Scientist: The target is an ABM domain-containing protein from Pseudomonas: MRSSDPCTPFSQFVEFVVDPLHVQDLVTALIARVERFTCLCPGFISAQVHVSEAGDRVLMQLSWPSRQYSELAIERSQTAEPDLLHLARQHHASALLFSTFNAVAQVCAVPAVEGRGQ

The starting antibody Fv is: VH: QVQLQESGPGLVKPSQTLSLTCSFSGFSLSSSRTWVGWIRQPSGKGLEWLAHILYKDRTLYNPSLKSRLTISKDTSKNQVSLKITSVTAADTAVYFCAHLDKDVFALLYWGQGTLVTVSS VL: DIQMTQSTSSLSASVGDRVTITCRASQSVSILLNWYQQKPGKAVKLLIYYADNLQSGVPSRFSGSGSGTDYTLTISSLQQEDFATYFCQQQFSLSPTFGQGTKLEIK

Modelled complex:
């Protein structure tokens, strides 16, 4: 397993269905967990935390070089952090959903070097 | 050509504070990817991890020594420092600093070490 | 704390021998296991990371294997310059720990 070829990022999505009154505290707790633990895991690329427009869902996206890196992070968390199910219960989430995806493409706006500075 | 060099007092009396400095060349401590650890080795013994300074200056300490340890960094001098308070003879060791490389997830570049003796 | 045990503290072998050094963890470290070489007067050198990945610049006679709690470092054909002390180290927990070391003495 090598981290030198991240051509096919692996995305882990964690979604919480939660009362809007608890969303802010949940978001704060998720960010703290990422900064305290998740970003210190081998291969960690990025985390994004989103709140739905209705204010009743929180979606966290974690990116890794491969599934194996995400599985290492899960194993490490079992001895280092309360699991995400505990966090969901602590913040009164009514559902916790996991899904995983392989990123197969990324399309960005035309590079801004010429278009931006002109 | 990453290089690390430890600097320390050589001799420290019991109950004093031991101060160590690690100087770096070949990379910048202002980078968020630059992680540094301190490790020590008593004579004829194994290696003991003491502390890391990691992403966003997050510090982690060996739990058995945590109350006595302080790790810090000075990006303007490209240096990382370790302080150990209330030293005893048990703190006599060679002290190493090392670069914890995020990609290989290992202590990749080590200094040559500096001997510190705690003696009256 | 995860305890790392290298049951052999000293090992004697001849040039050309195949040498195996073992390391056992008190709980699974899920391949987050590194091997280091220490020689007197030299900086410690990383040999193997992620249990079996050879670090750049390390001779191909070195290899690592294992998973879970049991790991090995193998030198397939021992050379004179391989006289050193070898340490395993887990990077699985936020408090990394080392084995006690195995000193390889060459006859």
């Amino acid at each position: 397993m090598r981290s030198s070829d991240p051509c096919t990022p692996f995305s882990q999505f964690v979604e919480f269905v939660v009362d809007p009154l608890h969303v802010q505290d949940l978001v704060t707790a998720l960010i703290a967990r990422v900064e305290r633990f998740t970003c210190l895991c081998p291969g960690f690329i990025s985390a994004q935390v989103h709140v739905s427009e209705a204010g009743d869902r929180v979606l966290m996206q974690l990116s890794w070089p491969s599934r194996q890196y995400s599985e290492l992070a899960i194993e490490r968390s079992q001895t280092a952090e309360p699991d995400l199910l505990h966090l969901a219960r602590q913040h009164h989430a009514s559902a916790l959903l996991f899904s995983t995806f392989n990123a197969v493409a990324q399309v960005c706006a035309v590079p801004a070097v010429e278009g931006r500075g002109q | 050509q990453v290089q690390l060099q430890e600097s320390g007092p050589g001799l420290v009396k019991p109950s004093q504070t031991l101060s160590l400095t690690c100087s770096f060349s070949g990379f910048s401590l202002s980078s968020s990817r630059t992680w540094v650890g301190w490790i020590r080795q008593p004579s004829g013994k194994g290696l003991e991890w003491l502390a890391h300074i990691l992403y966003k200056d997050r510090t982690l300490y060996n739990p058995s020594l945590k109350s006595r340890l302080t790790i810090s960094k000075d990006t303007s001098k490209n240096q990382v420092s370790l302080k150990i308070t209330s030293v005893t003879a048990a703190d006599t060791a060679v002290y190493f600093c090392a670069h914890l490389d995020k990609d290989v997830f290992a202590l990749l570049y080590w200094g040559q070490g500096t001997l510190v003796t705690v003696s009256s | 704390d995860i305890q790392m045990t290298q049951s052999t503290s000293s090992l004697s072998a001849s040039v050309g021998d195949r040498v195996t050094i073992t390391c056992r963890a008190s709980q699974s470290v899920s391949i987050l296991l590194n091997w280091y070489q220490q020689k007197p007067g030299k900086a410690v050198k990383l040999l193997i990371y992620y249990a079996d990945n050879l670090q750049s610049g390390v001779p191909s006679r070195f290899s690592g294997s294992g998973s879970g709690t049991d790991y090995t470092l193998t030198i397939s054909s021992l050379q004179q310059e391989d006289f050193a002390t070898y340490f395993c180290q887990q990077q699985f927990s936020l408090s990394p720990t080392f084995g006690q070391g195995t000193k390889l003495e060459i006859k």

Where do they meet?

Colleague: Mainly at target residues E35 to F44, a helix running into a loop, and the helical patch of L72, E75 and R76. Binder residues carry HC or LC, for heavy or light chain, and are numbered sequentially along each; unprefixed residues are the target's. Every structure and outcome here is computed, with no experimental confirmation.

Scientist: How is binding affected by HC D103->Y, LC N53->D and LC S93->L?

Colleague: Hardly at all, as predicted, so the start remains the incumbent. HC 103 trades a backbone hydrogen bond to S3 for packing against G43, LC 53 loses its hydrogen bond to M1, and LC 93 still just grazes R76.

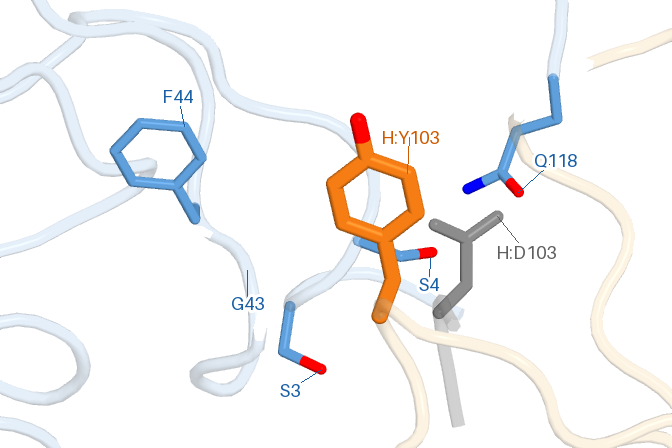
HC D103->Y near S3 and G43, with the old side chain gray, the new orange and target residues blue. These views use one predicted model apiece and draw its polar contacts as dashes; the description keeps to bonds found in a majority of the models.

Scientist: Sort HC L60->F with LC Y49->S: stronger binder, weaker binder or no change?

Colleague: A weaker predicted binder. The phenylalanine sits more fully against L40, but the pose shifts and HC Y55 leaves C39. Framework position LC 49 has no steady contact either way, so any effect there is presumably indirect.

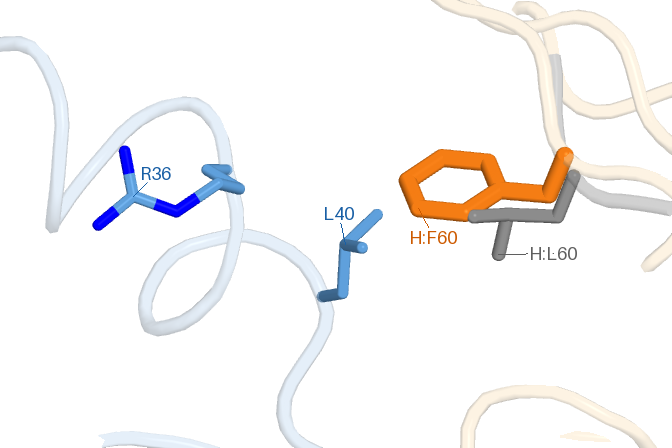
HC L60->F beside R36 and L40.

Scientist: Do HC R58->K and HC K102->N give the target a stronger partner?

Colleague: No, a weaker one is predicted. In the incumbent, HC R58 brushes E35, R36 and L40, and HC K102 hydrogen-bonds to the F44 backbone. This candidate cannot be placed reliably, so its contacts offer no explanation.

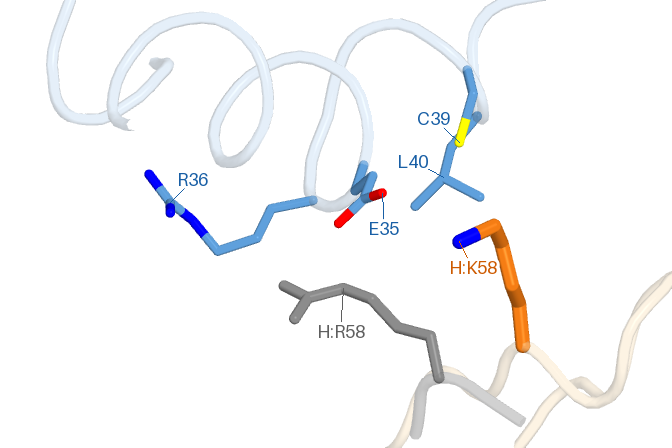
HC R58->K with E35, R36, C39 and L40.

Scientist: Do HC T34->D and LC F92->W make it bind better?

Colleague: Yes, predicted binding goes up, and both are kept. The larger tryptophan preserves the packing against E75 and R76 and the backbone hydrogen bond to R76. HC 34 has no steady contact before or after. Elsewhere, hydrogen bonds form to E35, G43 and Y69, while the HC K56 salt bridge to E35 and some packing against C39 and R76 disappear. The gain may come from this resettling.

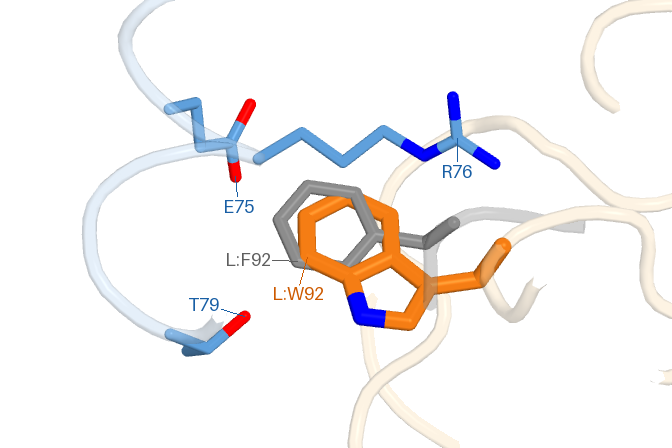
LC F92->W beside E75 and R76.

Scientist: Tell me whether HC Y55->F with LC S93->T improves affinity.

Colleague: Yes, modelled affinity improves, and both carry forward. The tyrosine had lost steady contact, whereas phenylalanine rests against C39, a nonpolar neighbor that plausibly suits a ring without the hydroxyl. LC 93 still only skims R76. HC K102 also swaps its bond to the F44 backbone for bonds to those of C39 and C41.

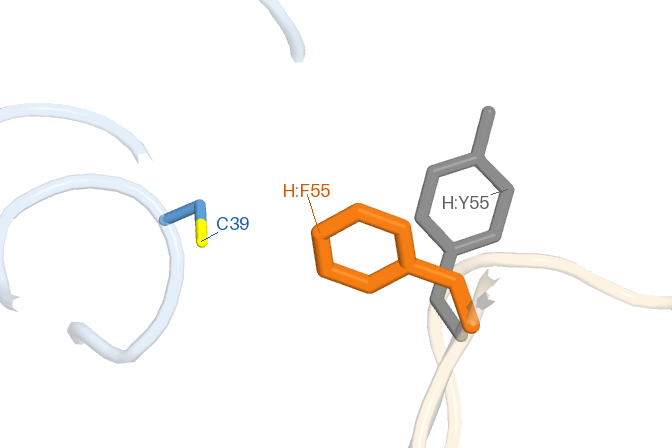
HC Y55->F beside C39.

Scientist: How is binding affected by LC S30->G and LC Y50->T?

Colleague: Very negatively, in the prediction. The changes remove a hydroxyl that bonds to E75 and a ring that lies against M1. Either loss could matter, but no reliable pose emerges.

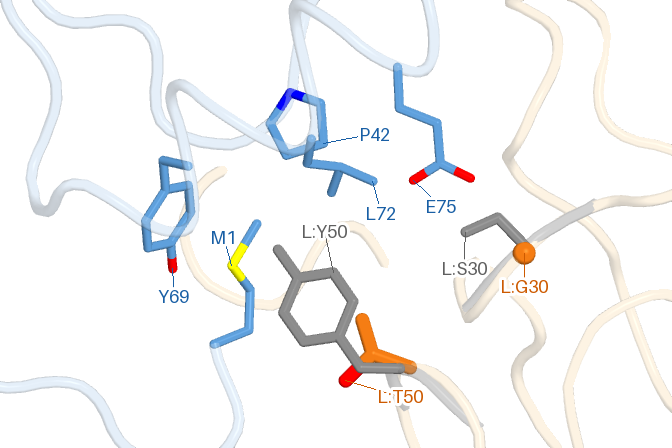
LC S30->G and LC Y50->T, laid onto the earlier pose near M1 and E75.

Scientist: On the present incumbent, where do HC R58->K and HC K102->N fall: stronger, weaker or unchanged?

Colleague: Stronger by prediction, and both stay. HC K58 keeps arginine's hydrogen bond to the E35 backbone, adding a salt bridge to E35 and packing against C39. HC N102 gives up the bonds to C39 and C41 but nestles against G43, bonding to the G43 and F44 backbone, as suits a short amide. The same pair lost earlier, so its value evidently depends on the surrounding residues.

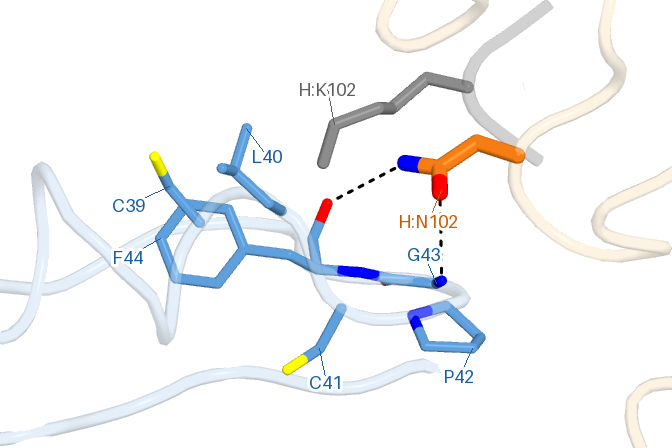
HC K102->N beside target residues C39 to F44.

Scientist: Do HC L54->F and LC D52->S make a stronger partner than the incumbent?

Colleague: No, a weaker one, as modelled. Phenylalanine turns a light touch on L40 into packing, LC 52 stays out of contact, and HC V104 loses R2. Again, a candidate with an extra ring against L40 falls behind, though the contacts don't clearly say why.

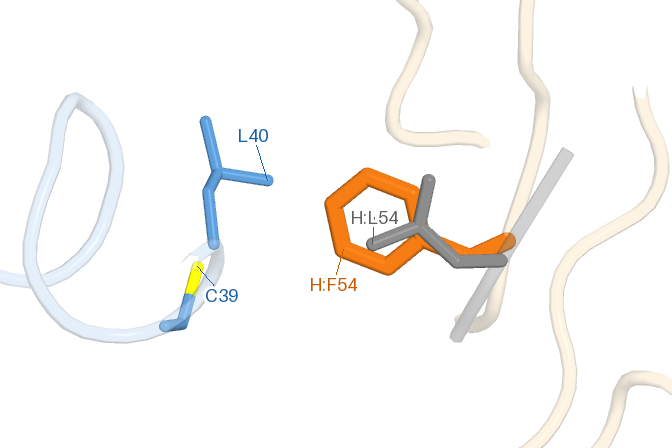
HC L54->F beside C39 and L40.

Scientist: Does it bind better with HC F55->S and HC D103->M?

Colleague: No, predicted binding stays about the same, so neither is kept. Serine loses C39, while methionine retains the backbone bond to Y69 and adds packing against P6 and P65. Salt bridges also form to R2 and D5. Gains and losses may cancel.

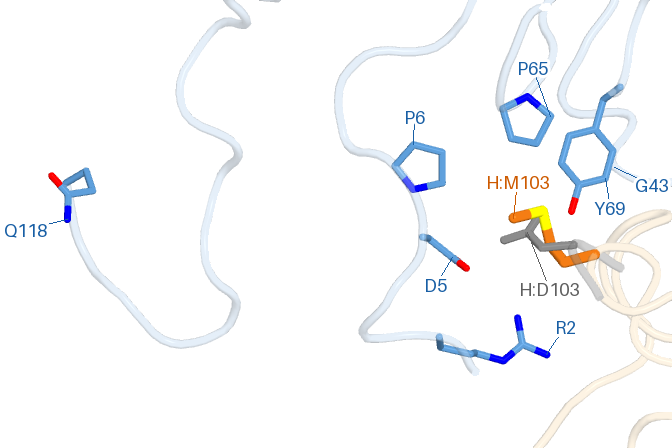
HC D103->M near P6, P65 and Y69.

Scientist: Do LC S30->K and LC I31->L improve affinity?

Colleague: No, computed affinity drops sharply. Lysine replaces serine's hydrogen bond to E75 with packing and a salt bridge, LC 31 loses its faint contact with L72, and HC V104 leaves R2. That hardly explains so large a fall, but it shows that pairing charges guarantees nothing.

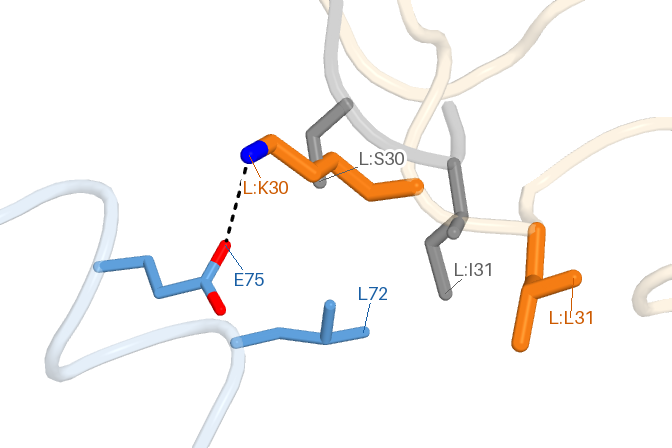
LC S30->K and LC I31->L beside L72 and E75.

Scientist: How do HC S32->P, HC D103->L and LC L94->N affect binding?

Colleague: Positively, in the prediction, and all three join the incumbent. Proline meets F44, where serine had no steady contact. Leucine keeps the backbone bond to Y69 and adds packing against P65. LC 94 loosens from L40 to a glancing touch. The new nonpolar contacts may outweigh that loss, though no single change can take the credit.

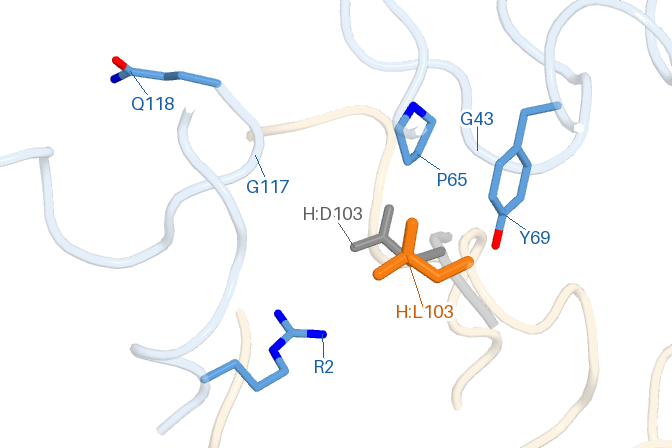
HC D103->L near P65 and Y69.

Scientist: Sort HC S31->T with HC V36->L: stronger, weaker or no change?

Colleague: No real change is predicted, and the incumbent stands. Neither position steadily touches the target, before or after.

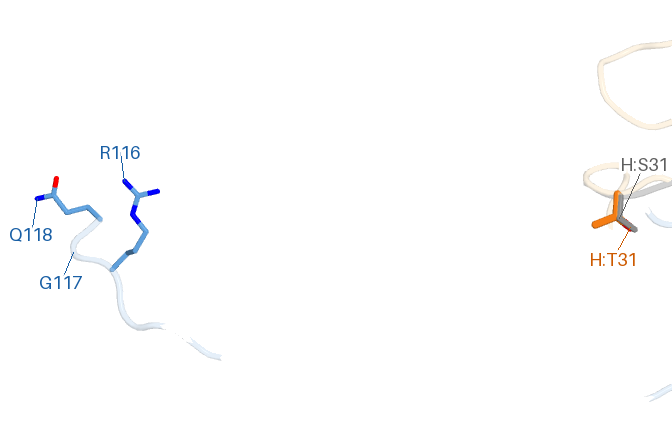
HC S31->T with R116, G117 and Q118.

Scientist: Does the target get a stronger partner from HC W35->N and HC D101->E?

Colleague: No, a far weaker one is expected. The longer glutamate turns a slight touch on R2 into a salt bridge, but asparagine abandons tryptophan's packing against L40. HC P32 also leaves F44, HC F55 leaves C39, and HC K58 loses its salt bridge. The tryptophan may brace that whole patch.

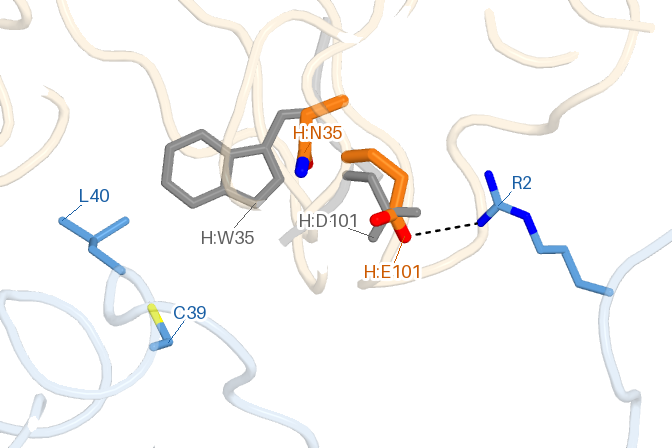
HC W35->N and HC D101->E with R2, C39 and L40.

Scientist: Is binding better with HC R33->F and HC K58->Y?

Colleague: No, it is predicted to bind worse. Phenylalanine removes a positive charge near R2 and lies against R2, G43 and I45. Tyrosine still hydrogen-bonds to E35 but cannot form lysine's salt bridge. The HC K56 bridge to E35, present again in the incumbent, also goes, as does HC P32's contact with F44. Losing both bridges may be the cost.

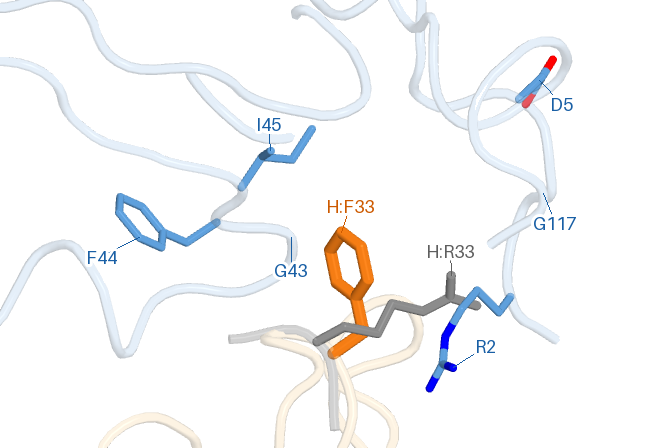
HC R33->F near R2, G43 and I45.

Scientist: Tell me whether HC R33->E with LC S30->Y improves affinity.

Colleague: No, predicted affinity drops. Glutamate removes the like charge near R2 but finds no steady partner. Tyrosine lies against L72 and E75 without serine's hydrogen bond, which may be the more valuable contact.

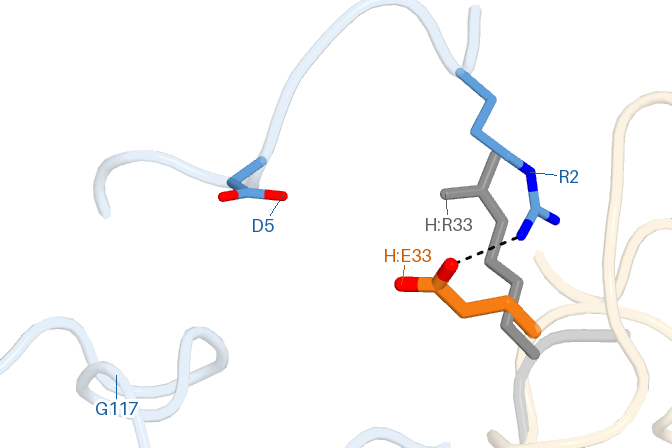
HC R33->E near R2 and D5.

Scientist: Which design is best overall?

Colleague: The one carrying HC S32->P, HC T34->D, HC Y55->F, HC R58->K, HC K102->N, HC D103->L, LC F92->W, LC S93->T and LC L94->N. It has a confidently modelled interface and is predicted to bind far better than the start: VH: QVQLQESGPGLVKPSQTLSLTCSFSGFSLSSPRDWVGWIRQPSGKGLEWLAHILFKDKTLYNPSLKSRLTISKDTSKNQVSLKITSVTAADTAVYFCAHLDNLVFALLYWGQGTLVTVSS VL: DIQMTQSTSSLSASVGDRVTITCRASQSVSILLNWYQQKPGKAVKLLIYYADNLQSGVPSRFSGSGSGTDYTLTISSLQQEDFATYFCQQQWTNSPTFGQGTKLEIK

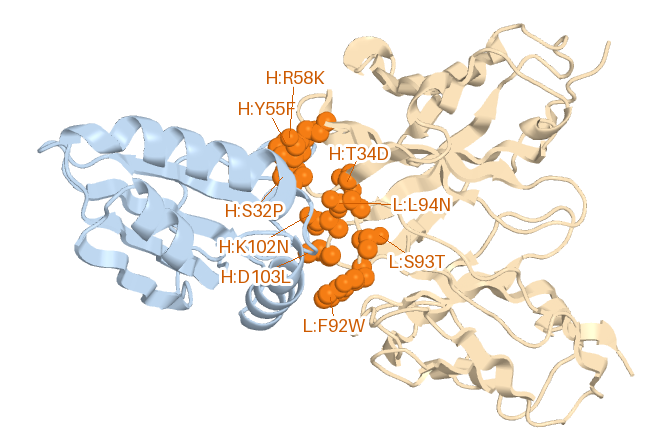
The final complex, target pale blue and binder pale orange, with side chains that differ from the start as orange spheres.

Scientist: What does this target want from a binder?

Colleague: The predictions favor nonpolar cover from C39 to F44: HC F55 on C39, HC W35 and HC L54 on L40, HC F105 and LC L32 on P42, and HC P32 on F44. Around that, they favor lysines at HC 56 and HC 58 for E35, aspartate at HC 34 for R2, an amide at HC 102 for the loop backbone, and leucine at HC 103 for P65. At E75 and R76, they favor a small hydroxyl at LC 30 and a broad aromatic at LC 92.

They argue against shrinking HC W35, adding rings against L40, or removing the charge at HC 58. Every candidate replacing LC S30 also falls behind. Since the changes always come in groups, these preferences are inferences, and a pair that loses in one background can win in another.